The target is a bacterial ferrous iron transporter FeoA-like domain-containing protein.

Target sequence: MDLSKVKVGKTVIIKKINLKGTLKRKFMDMGILEGEMVTLEKIAPMGDPLEVTIKNYKLSLRKNEASLIEVEEVQ

Starting nanobody, numbered sequentially along the chain: QVQLQESGGGLVQPGGSLRLSCAASGFTSNIQYMYWVRQAPGEGREWVSVIRVSNGKTYYADSVKGRFTIARDNVKNTLYLLMDSLKSDDTAVYYCAAYEYNPRRHTGYSHWGQGTQVTVSS

In silico complex, binder last:
């Protein structure tokens, strides 16, 4: 599954990061790798953007950006 | 401060078994998951197994399901990975991790050990 389909309050593990361009560089600079855990904090009323906590950062991701991050749900 | 130290790695033949240990100290009530991640040479990191601290529920990657067992000793504060039926594809550095999440503060990050090498070779 991908990060755009995760429900608020759930914690997931990054399996694969398929980001490109500026956002890929941002993730690399922040040290965000496969195996990091992510918690979905908020989804805006229109379903976009998503707010996540990852590696102690709070990030806003557009739905199409979040869809490029493959995750595993752990409950 | 949470500190994690892996041990128990080594050289093992295919079909063999190995037990990894991860000694934890400085554990807080906000640690929600403990888990293993591995990284083979030239590859990205791959999650292996997870245990939820609050209820002991376990999760396994498909590549290790039925062969690996994650377990936690709450008295010794030690995480284990019991690896059976080892294959060459299991060769990697294995990292122990603990995920700390505070829902009130919306802060979350993983603590990582330094890793232990597992080599499966004939």
């Amino acid at each position: 599954m991908d990060l755009s389909k995760v429900k608020v309050g759930k914690t997931v593990i990054i399996k694969k990061i398929n980001l490109k361009g500026t956002l890929k560089r941002k993730f690399m600079d922040m040290g965000i790798l496969e195996g990091e855990m992510v918690t979905l904090e908020k989804i805006a009323p229109m379903g976009d953007p998503l707010e996540v906590t990852i590696k102690n950062y709070k990030l806003s991701l557009r739905k199409n950006e979040a869809s490029l991050i493959e995750v595993e749900e752990v409950q | 401060q949470v500190q994690l130290q892996e041990s128990g790695g080594g050289l093992v033949q295919p079909g063999g078994s190995l037990r990894l240990s991860c000694a934890a100290s400085g554990f807080t009530s906000n640690i929600q998951y403990m888990y293993w991640v591995r990284q083979a040479p030239g590859e990205g990191r791959e999650w292996v197994s997870v245990i939820r601290v609050s209820n002991g529920k376990t999760y396994y990657a498909d590549s290790v399901k039925g062969r690996f067992t994650i377990a936690r000793d709450n008295v010794k504060n030690t995480l284990y990975l019991l690896m059976d039926s080892l294959k060459s594809d299991d060769t990697a550095v294995y990292y122990c991790a603990a995920y700390e999440y505070n829902p009130r503060r919306h802060t979350g990050y993983s603590h990582w050990g330094q890793g232990t090498q597992v080599t499966v070779s004939s």

Every structure and outcome here is a computed view of the interface, not a laboratory measurement.

## Step 1: Positions 57 and 106

Does Lys57Asn + His106Arg improve predicted complementarity with the target? Yes, modelled binding improves, and this variant becomes the running best.

In the binder's CDR2 loop, Asn57 grazes target Gln75, where lysine had no lasting partner. In CDR3, Arg106 gives up histidine's hydrogen bond to target Glu41 but still rests against it and keeps the backbone bond to target Thr53. The backbones of binder Arg105 and Arg106 gain hydrogen bonds to target Lys58. These may steady the loop, though neither substitution can be credited alone.

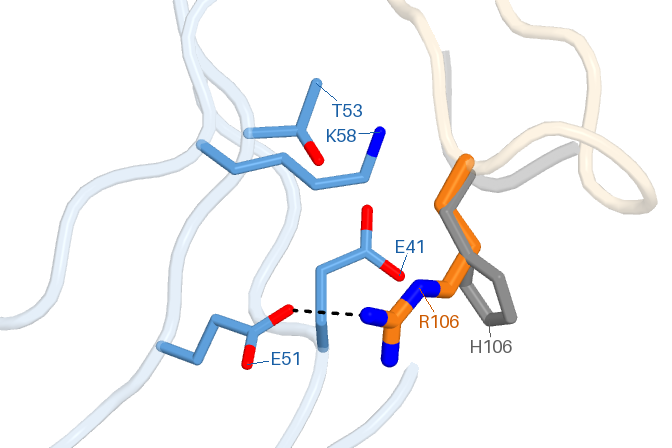
His106Arg, with the old side chain gray, the new one orange, and target Glu41, Glu51, Thr53 and Lys58 blue. The close-ups each come from a single predicted structure, whose polar contacts are dashed; the text goes by what most predictions agree on, which may be fewer bonds.

## Step 2: Position 108

Is the Gly108Ala variant predicted to hold onto the target as well as before? No, its modelled hold is far weaker.

The added methyl group in CDR3 meets target Thr53, and the backbone hydrogen bonds to target Asn56 survive. However, binder Arg105 and Arg106 lose their backbone bonds to target Lys58 and Thr53, respectively. The loop may need glycine's small size or flexibility to sit properly.

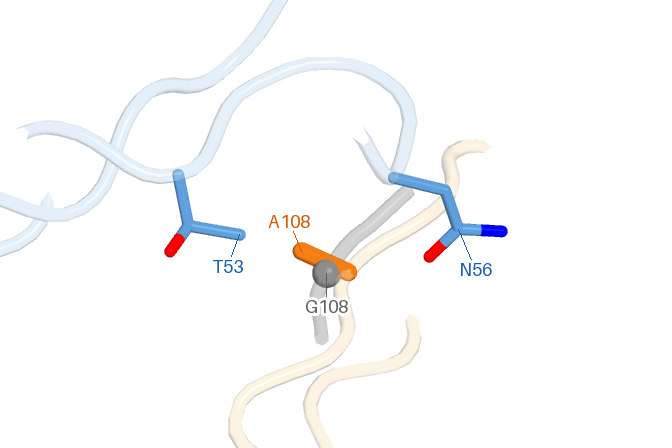
Gly108Ala beside target Thr53 and Asn56.

## Step 3: Position 101

Is predicted binding diminished in the Tyr101Phe variant? Yes, the prediction is for weaker binding.

Binder Tyr101 lies against target Thr39 and Glu41 and hydrogen-bonds to the latter. Phenylalanine, lacking the hydroxyl, keeps only the Thr39 contact. Binder Arg106 also lets go of target Glu41 and Thr53, and binder Arg105 of target Lys58, suggesting that the hydroxyl helps position this stretch of CDR3.

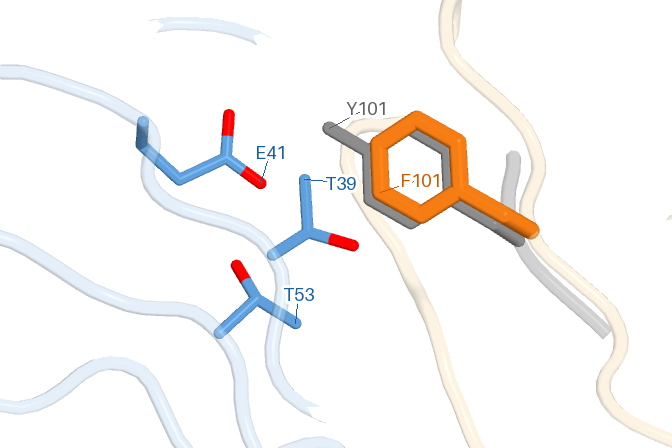
Tyr101Phe with target Thr39, Glu41 and Thr53.

## Step 4: Position 109

Does the Tyr109Ala variant lose predicted affinity? No, it is expected to gain affinity, and Ala109 joins the running best.

This CDR3 tyrosine leans on Lys55 and Asn56 in a target loop, whereas alanine touches only Lys55. The contacts alone do not explain the gain; perhaps the large ring is awkward to accommodate here.

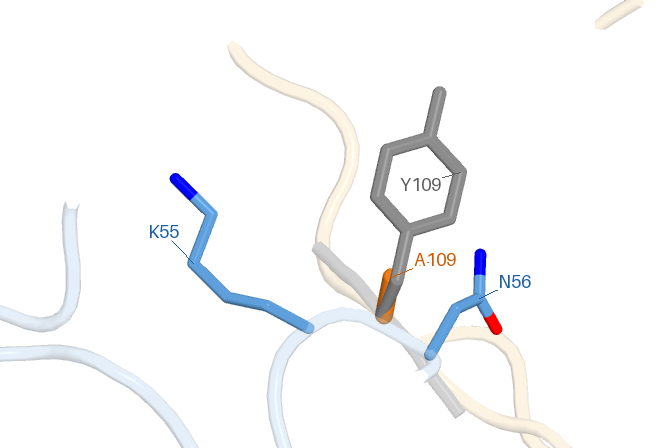
Tyr109Ala next to target Lys55 and Asn56.

## Step 5: Positions 35 and 57

Does Tyr35Arg + Asn57Val improve the modelled fit? No, predicted binding worsens greatly, and neither is kept.

The variant cannot be placed reliably on the target. In the running best, CDR1's Tyr35 hydrogen-bonds to the backbone of target Gly35 and presses against target Met37, while binder Asn57 only brushes target Gln75. Trading an aromatic ring for a charge beside methionine is a plausible cause, but the substitutions are not tested separately.

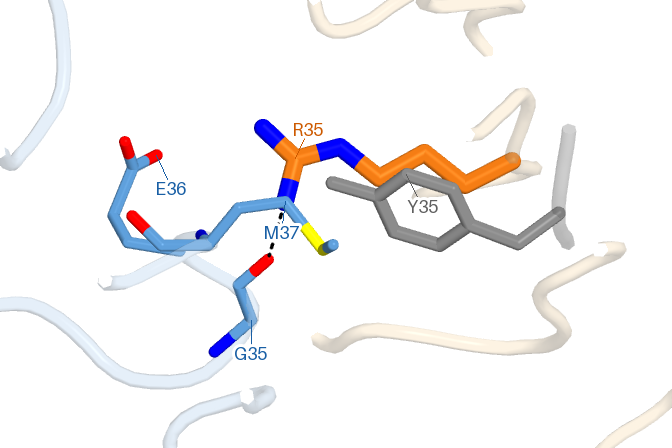
Tyr35Arg with target Gly35, Glu36 and Met37.

## Step 6: Position 109

Is the Ala109Val variant expected to hold on as well as before? No, its predicted grip is much weaker.

The binder shifts on the target. Valine loses alanine's contact with target Lys55 without finding a stable replacement, and binder Tyr101 leaves target Thr53. Since the larger tyrosine could keep the Lys55 contact, valine's branching next to the backbone is a likelier problem than size alone.

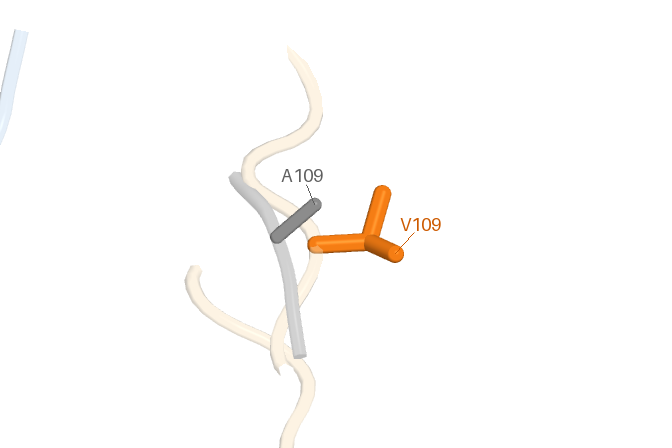
Ala109Val, with the old binder laid onto the new pose and no target residue near enough to draw.

## Step 7: Position 59

Is predicted binding diminished in the Tyr59Val variant? No, it is about the same, and the running best keeps Tyr59.

This CDR2 tyrosine contacts target Val74 and Gln75 and hydrogen-bonds to the Gln75 backbone. Valine sits against target Glu72 and Val74 instead. Binder Tyr35 and Val50 gain target Ile13, and binder Trp47 gains target Lys15, while Val50 leaves target Met37. The new packing appears to offset the losses.

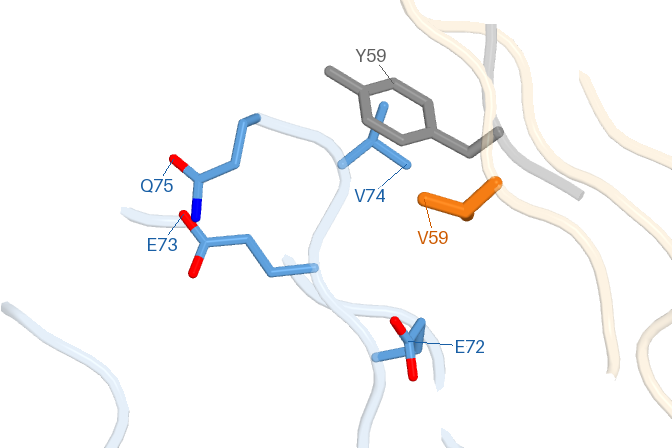
Tyr59Val alongside target Glu72, Glu73, Val74 and Gln75.

## Step 8: Position 108

Does Gly108Ala, now beside Ala109, cost the binder predicted affinity? Yes, computed affinity falls, so glycine stays.

Alanine again meets target Thr53, but this time the backbone hydrogen bonds to target Asn56 disappear. Binder Tyr101 and Ala109 also lose target Thr53 and Lys55, respectively. New contacts, including a hydrogen bond from binder Ser110 to target Glu36, apparently do not compensate.

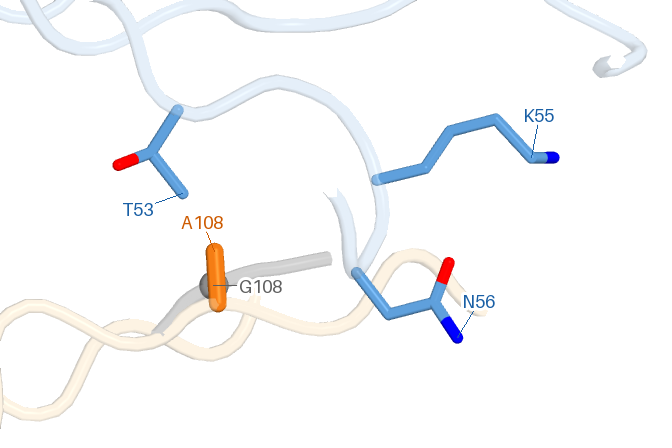
Gly108Ala with target Thr53, Lys55 and Asn56.

## Step 9: Position 99

Does Tyr99Leu improve predicted complementarity? No, modelled binding becomes far worse.

Tyr99 in CDR3 spans target Thr11 and Met37 and hydrogen-bonds to Thr39, all on target strands. Leucine retains only Met37, and binder Ala109 loses target Lys55. Despite contacts gained elsewhere, a merely hydrophobic side chain seems a poor replacement for tyrosine's flat ring and polar tip.

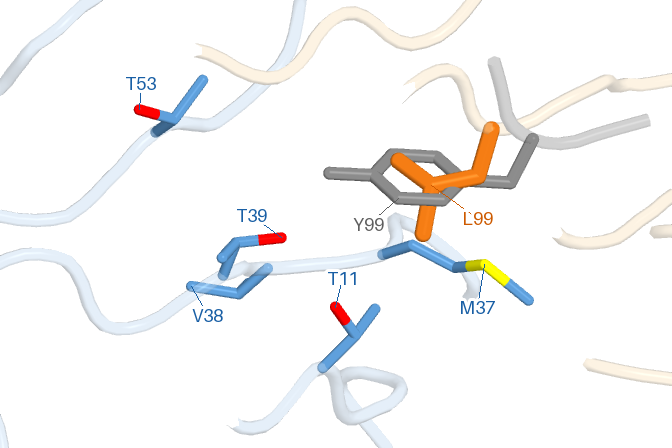
Tyr99Leu facing target Thr11, Met37, Val38, Thr39 and Thr53.

## Step 10: Positions 50 and 110

Is the Val50Ile + Ser110Gly variant predicted to hold on as well as the running best? No, it is expected to hold on less well.

Isoleucine touches the same target residues as valine, Met37 and Val74. Binder position 110 swaps a faint contact with target Met37 for one with Lys55. Although binder Trp47 gains a hydrogen bond to target Glu72, binder Gly108 loses its bond to the target Asn56 backbone, and Ala109 leaves target Lys55. The extra glycine may loosen CDR3, but isoleucine could also contribute.

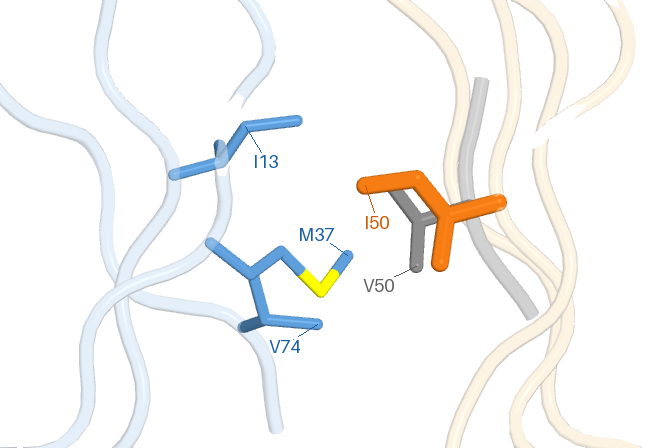
Val50Ile near target Ile13, Met37 and Val74.

## Step 11: Positions 108 and 109

Is modelled binding diminished in the Gly108Ala + Ala109Ser variant? Yes, it is predicted to weaken.

Binder position 108 exchanges its backbone hydrogen bonds to target Asn56 for glancing contacts, and Ser109 only skims target Lys55. Binder Ser110 picks up target Glu36 and Lys55. This resembles Gly108Ala alone in step 8, so serine offers no evident rescue.

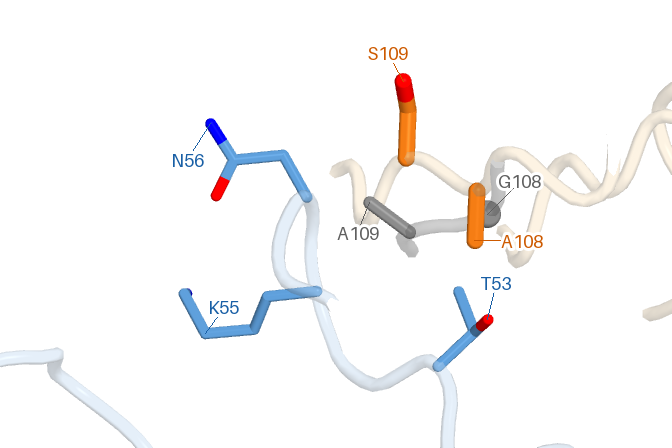
Gly108Ala + Ala109Ser beside target Thr53, Lys55 and Asn56.

## Step 12: Positions 99 and 109

Does the Tyr99Gly + Ala109Ile variant lose predicted affinity? Yes, the computed loss is large.

No dependable arrangement of the complex emerges. Glycine removes the side chain that reached target Thr11, Met37 and Thr39, while isoleucine puts valine-like branching where alanine met target Lys55. Earlier steps make both suspect, but their shares cannot be separated.

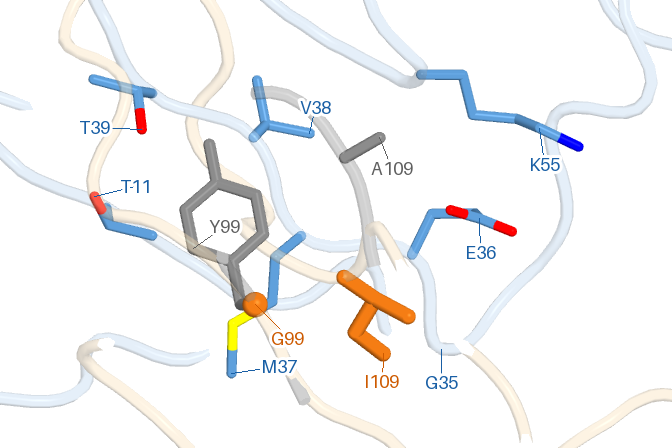
Tyr99Gly + Ala109Ile laid onto the earlier pose, with target residues including Thr11, Met37, Thr39 and Lys55.

## Step 13: Position 110

Does Ser110Leu improve the modelled fit at the interface? No, predicted binding worsens sharply.

Binder Ser110 makes only marginal contact with target Met37, yet with leucine the binder's placement becomes uncertain. That contact hardly explains the result. There may be too little room here for a bulky hydrophobic group.

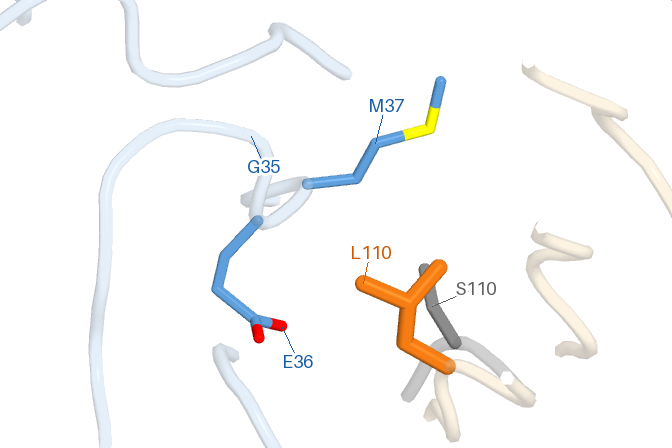
Ser110Leu laid onto the earlier pose, near target Gly35, Glu36 and Met37.

## Step 14: Position 33

Does the Tyr33His variant keep its predicted hold on the target? No, it is expected to hold on far less well.

Tyr33 in CDR1 bridges target Thr11, Met37 and Val74 and hydrogen-bonds to the Val74 backbone. With histidine, the prediction finds no trustworthy binding position. The smaller, more polar ring probably cannot cover this largely nonpolar patch.

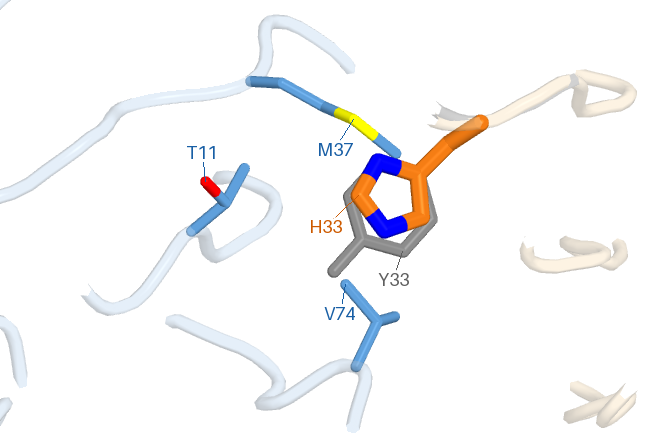
Tyr33His laid onto the earlier pose, with target Thr11, Met37 and Val74.

## Step 15: Position 109

Is predicted binding diminished in the Ala109Pro variant? Yes, and severely.

Alanine rests against target Lys55, whereas the proline variant's orientation is too uncertain to assign contacts. Proline restricts the backbone and removes its amide hydrogen, which may distort CDR3 right beside the bonds between binder Gly108 and target Asn56.

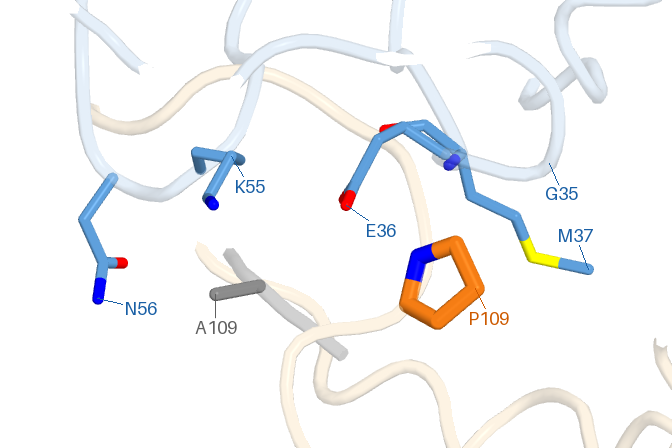
Ala109Pro laid onto the earlier pose, with target Gly35, Glu36, Met37, Lys55 and Asn56.

## Step 16: Positions 59 and 107

Does the Tyr59Asp + Thr107His variant lose computed affinity? Yes, predicted affinity drops steeply.

Aspartate gives up tyrosine's contacts with target Val74 and Gln75 and brings a negative charge close to target Glu72. His107, like threonine, only brushes target Thr53, Asn56 and Lys58. Binder Val50 and Tyr101 also lose some packing. Charge repulsion is a reasonable explanation, although histidine's part is unresolved.

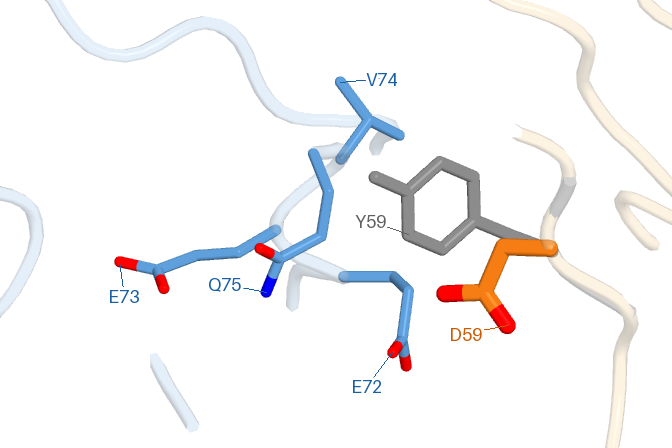
Tyr59Asp beside target Glu72, Glu73, Val74 and Gln75.

## Step 17: Position 59

Does Tyr59Ile improve predicted complementarity? Yes, modelled binding improves, and Ile59 enters the running best.

Isoleucine leaves target Gln75 and settles against Glu72 and Val74. Binder Tyr35 gains target Ile13, while binder Val50 loses target Met37. In the nanobody framework, Trp47 reaches target Lys15 and Arg45 forms a salt bridge with target Glu36. Valine has the same direct partners yet only matches tyrosine, so isoleucine's extra carbon may fill the space more snugly.

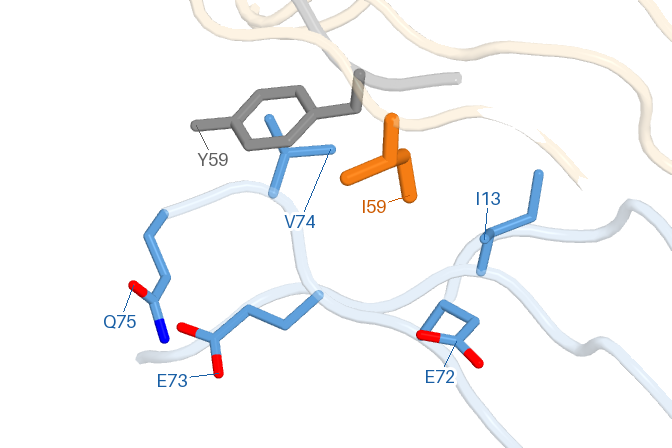
Tyr59Ile with target Ile13, Glu72, Glu73, Val74 and Gln75.

## Step 18: Positions 99 and 107

Is the Tyr99Arg + Thr107Gln variant expected to hold on as well as before? No, its predicted hold is far poorer.

Arg99 keeps target Met37 and the hydrogen bond to Thr39, and adds a bond to the Thr53 backbone, but loses Thr11. Gln107 lacks even threonine's light contacts. Although binder Ala109 gains a backbone bond to target Lys55, binder Arg106 and Gly108 lose theirs to target Thr53 and Asn56. Either substitution, or both, may unseat CDR3.

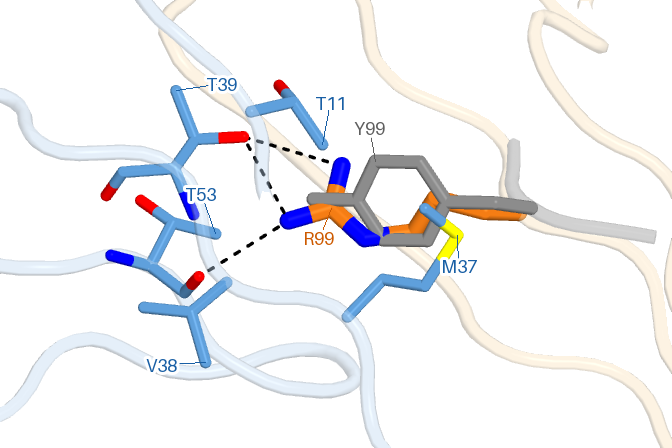
Tyr99Arg facing target Thr11, Met37, Val38, Thr39 and Thr53.

## Step 19: Position 110

Is predicted binding diminished in the Ser110Asp variant? Yes, it is computed to be much weaker.

Where serine grazed target Met37, aspartate forms a salt bridge with target Lys55 but also approaches the negatively charged target Glu36. The backbone bonds from binder Arg106 and Gly108 to target Thr53 and Asn56 vanish. Repulsion and lost anchoring probably outweigh the new ion pair.

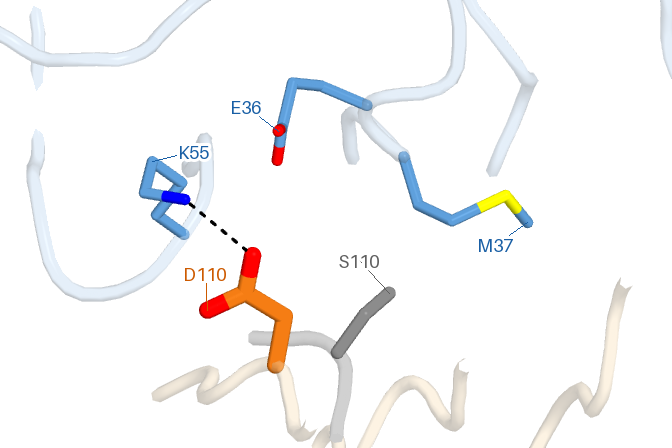
Ser110Asp near target Glu36, Met37 and Lys55.

## What the predictions favor

The best design overall comes from step 17. It carries Lys57Asn + Tyr59Ile + His106Arg + Tyr109Ala and is predicted to bind far better than the start, with a confidently modelled interface.

Final sequence: QVQLQESGGGLVQPGGSLRLSCAASGFTSNIQYMYWVRQAPGEGREWVSVIRVSNGNTIYADSVKGRFTIARDNVKNTLYLLMDSLKSDDTAVYYCAAYEYNPRRRTGASHWGQGTQVTVSS

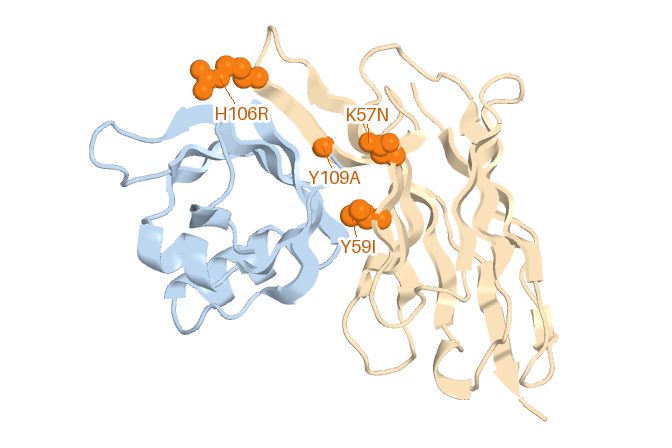
The final complex, with the target pale blue, the binder pale orange and side chains that differ from the start as orange spheres.

The predictions favor tyrosines across the target's strands. Binder Tyr33 and Tyr99 cover target Thr11 and Met37, while Tyr99 and Tyr101 hydrogen-bond to target Thr39 and Glu41, respectively. Binder Tyr35 also meets Met37, though it is varied only in a pair. Binder Trp47 and Val50 extend the packing to target Ile13, and binder Arg45 pairs with target Glu36.

At binder position 59, they favor a hydrophobic side chain against target Glu72 and Val74, with isoleucine the best tried. Binder Asn57 and Arg106 are favored together. Along target Thr53 to Asn56, CDR3 attaches largely through its backbone and fares best with glycine at 108, alanine at 109 and a small, neutral serine at 110.

The predictions argue against replacing the central tyrosines, adding a side chain at binder position 108, using valine-like branching or proline at 109, or placing leucine at 110. They also disfavor aspartate at 110, near target Glu36, and probably at 59, near target Glu72. New contacts that come at the expense of CDR3's backbone hydrogen bonds are repeatedly a poor trade in these predictions.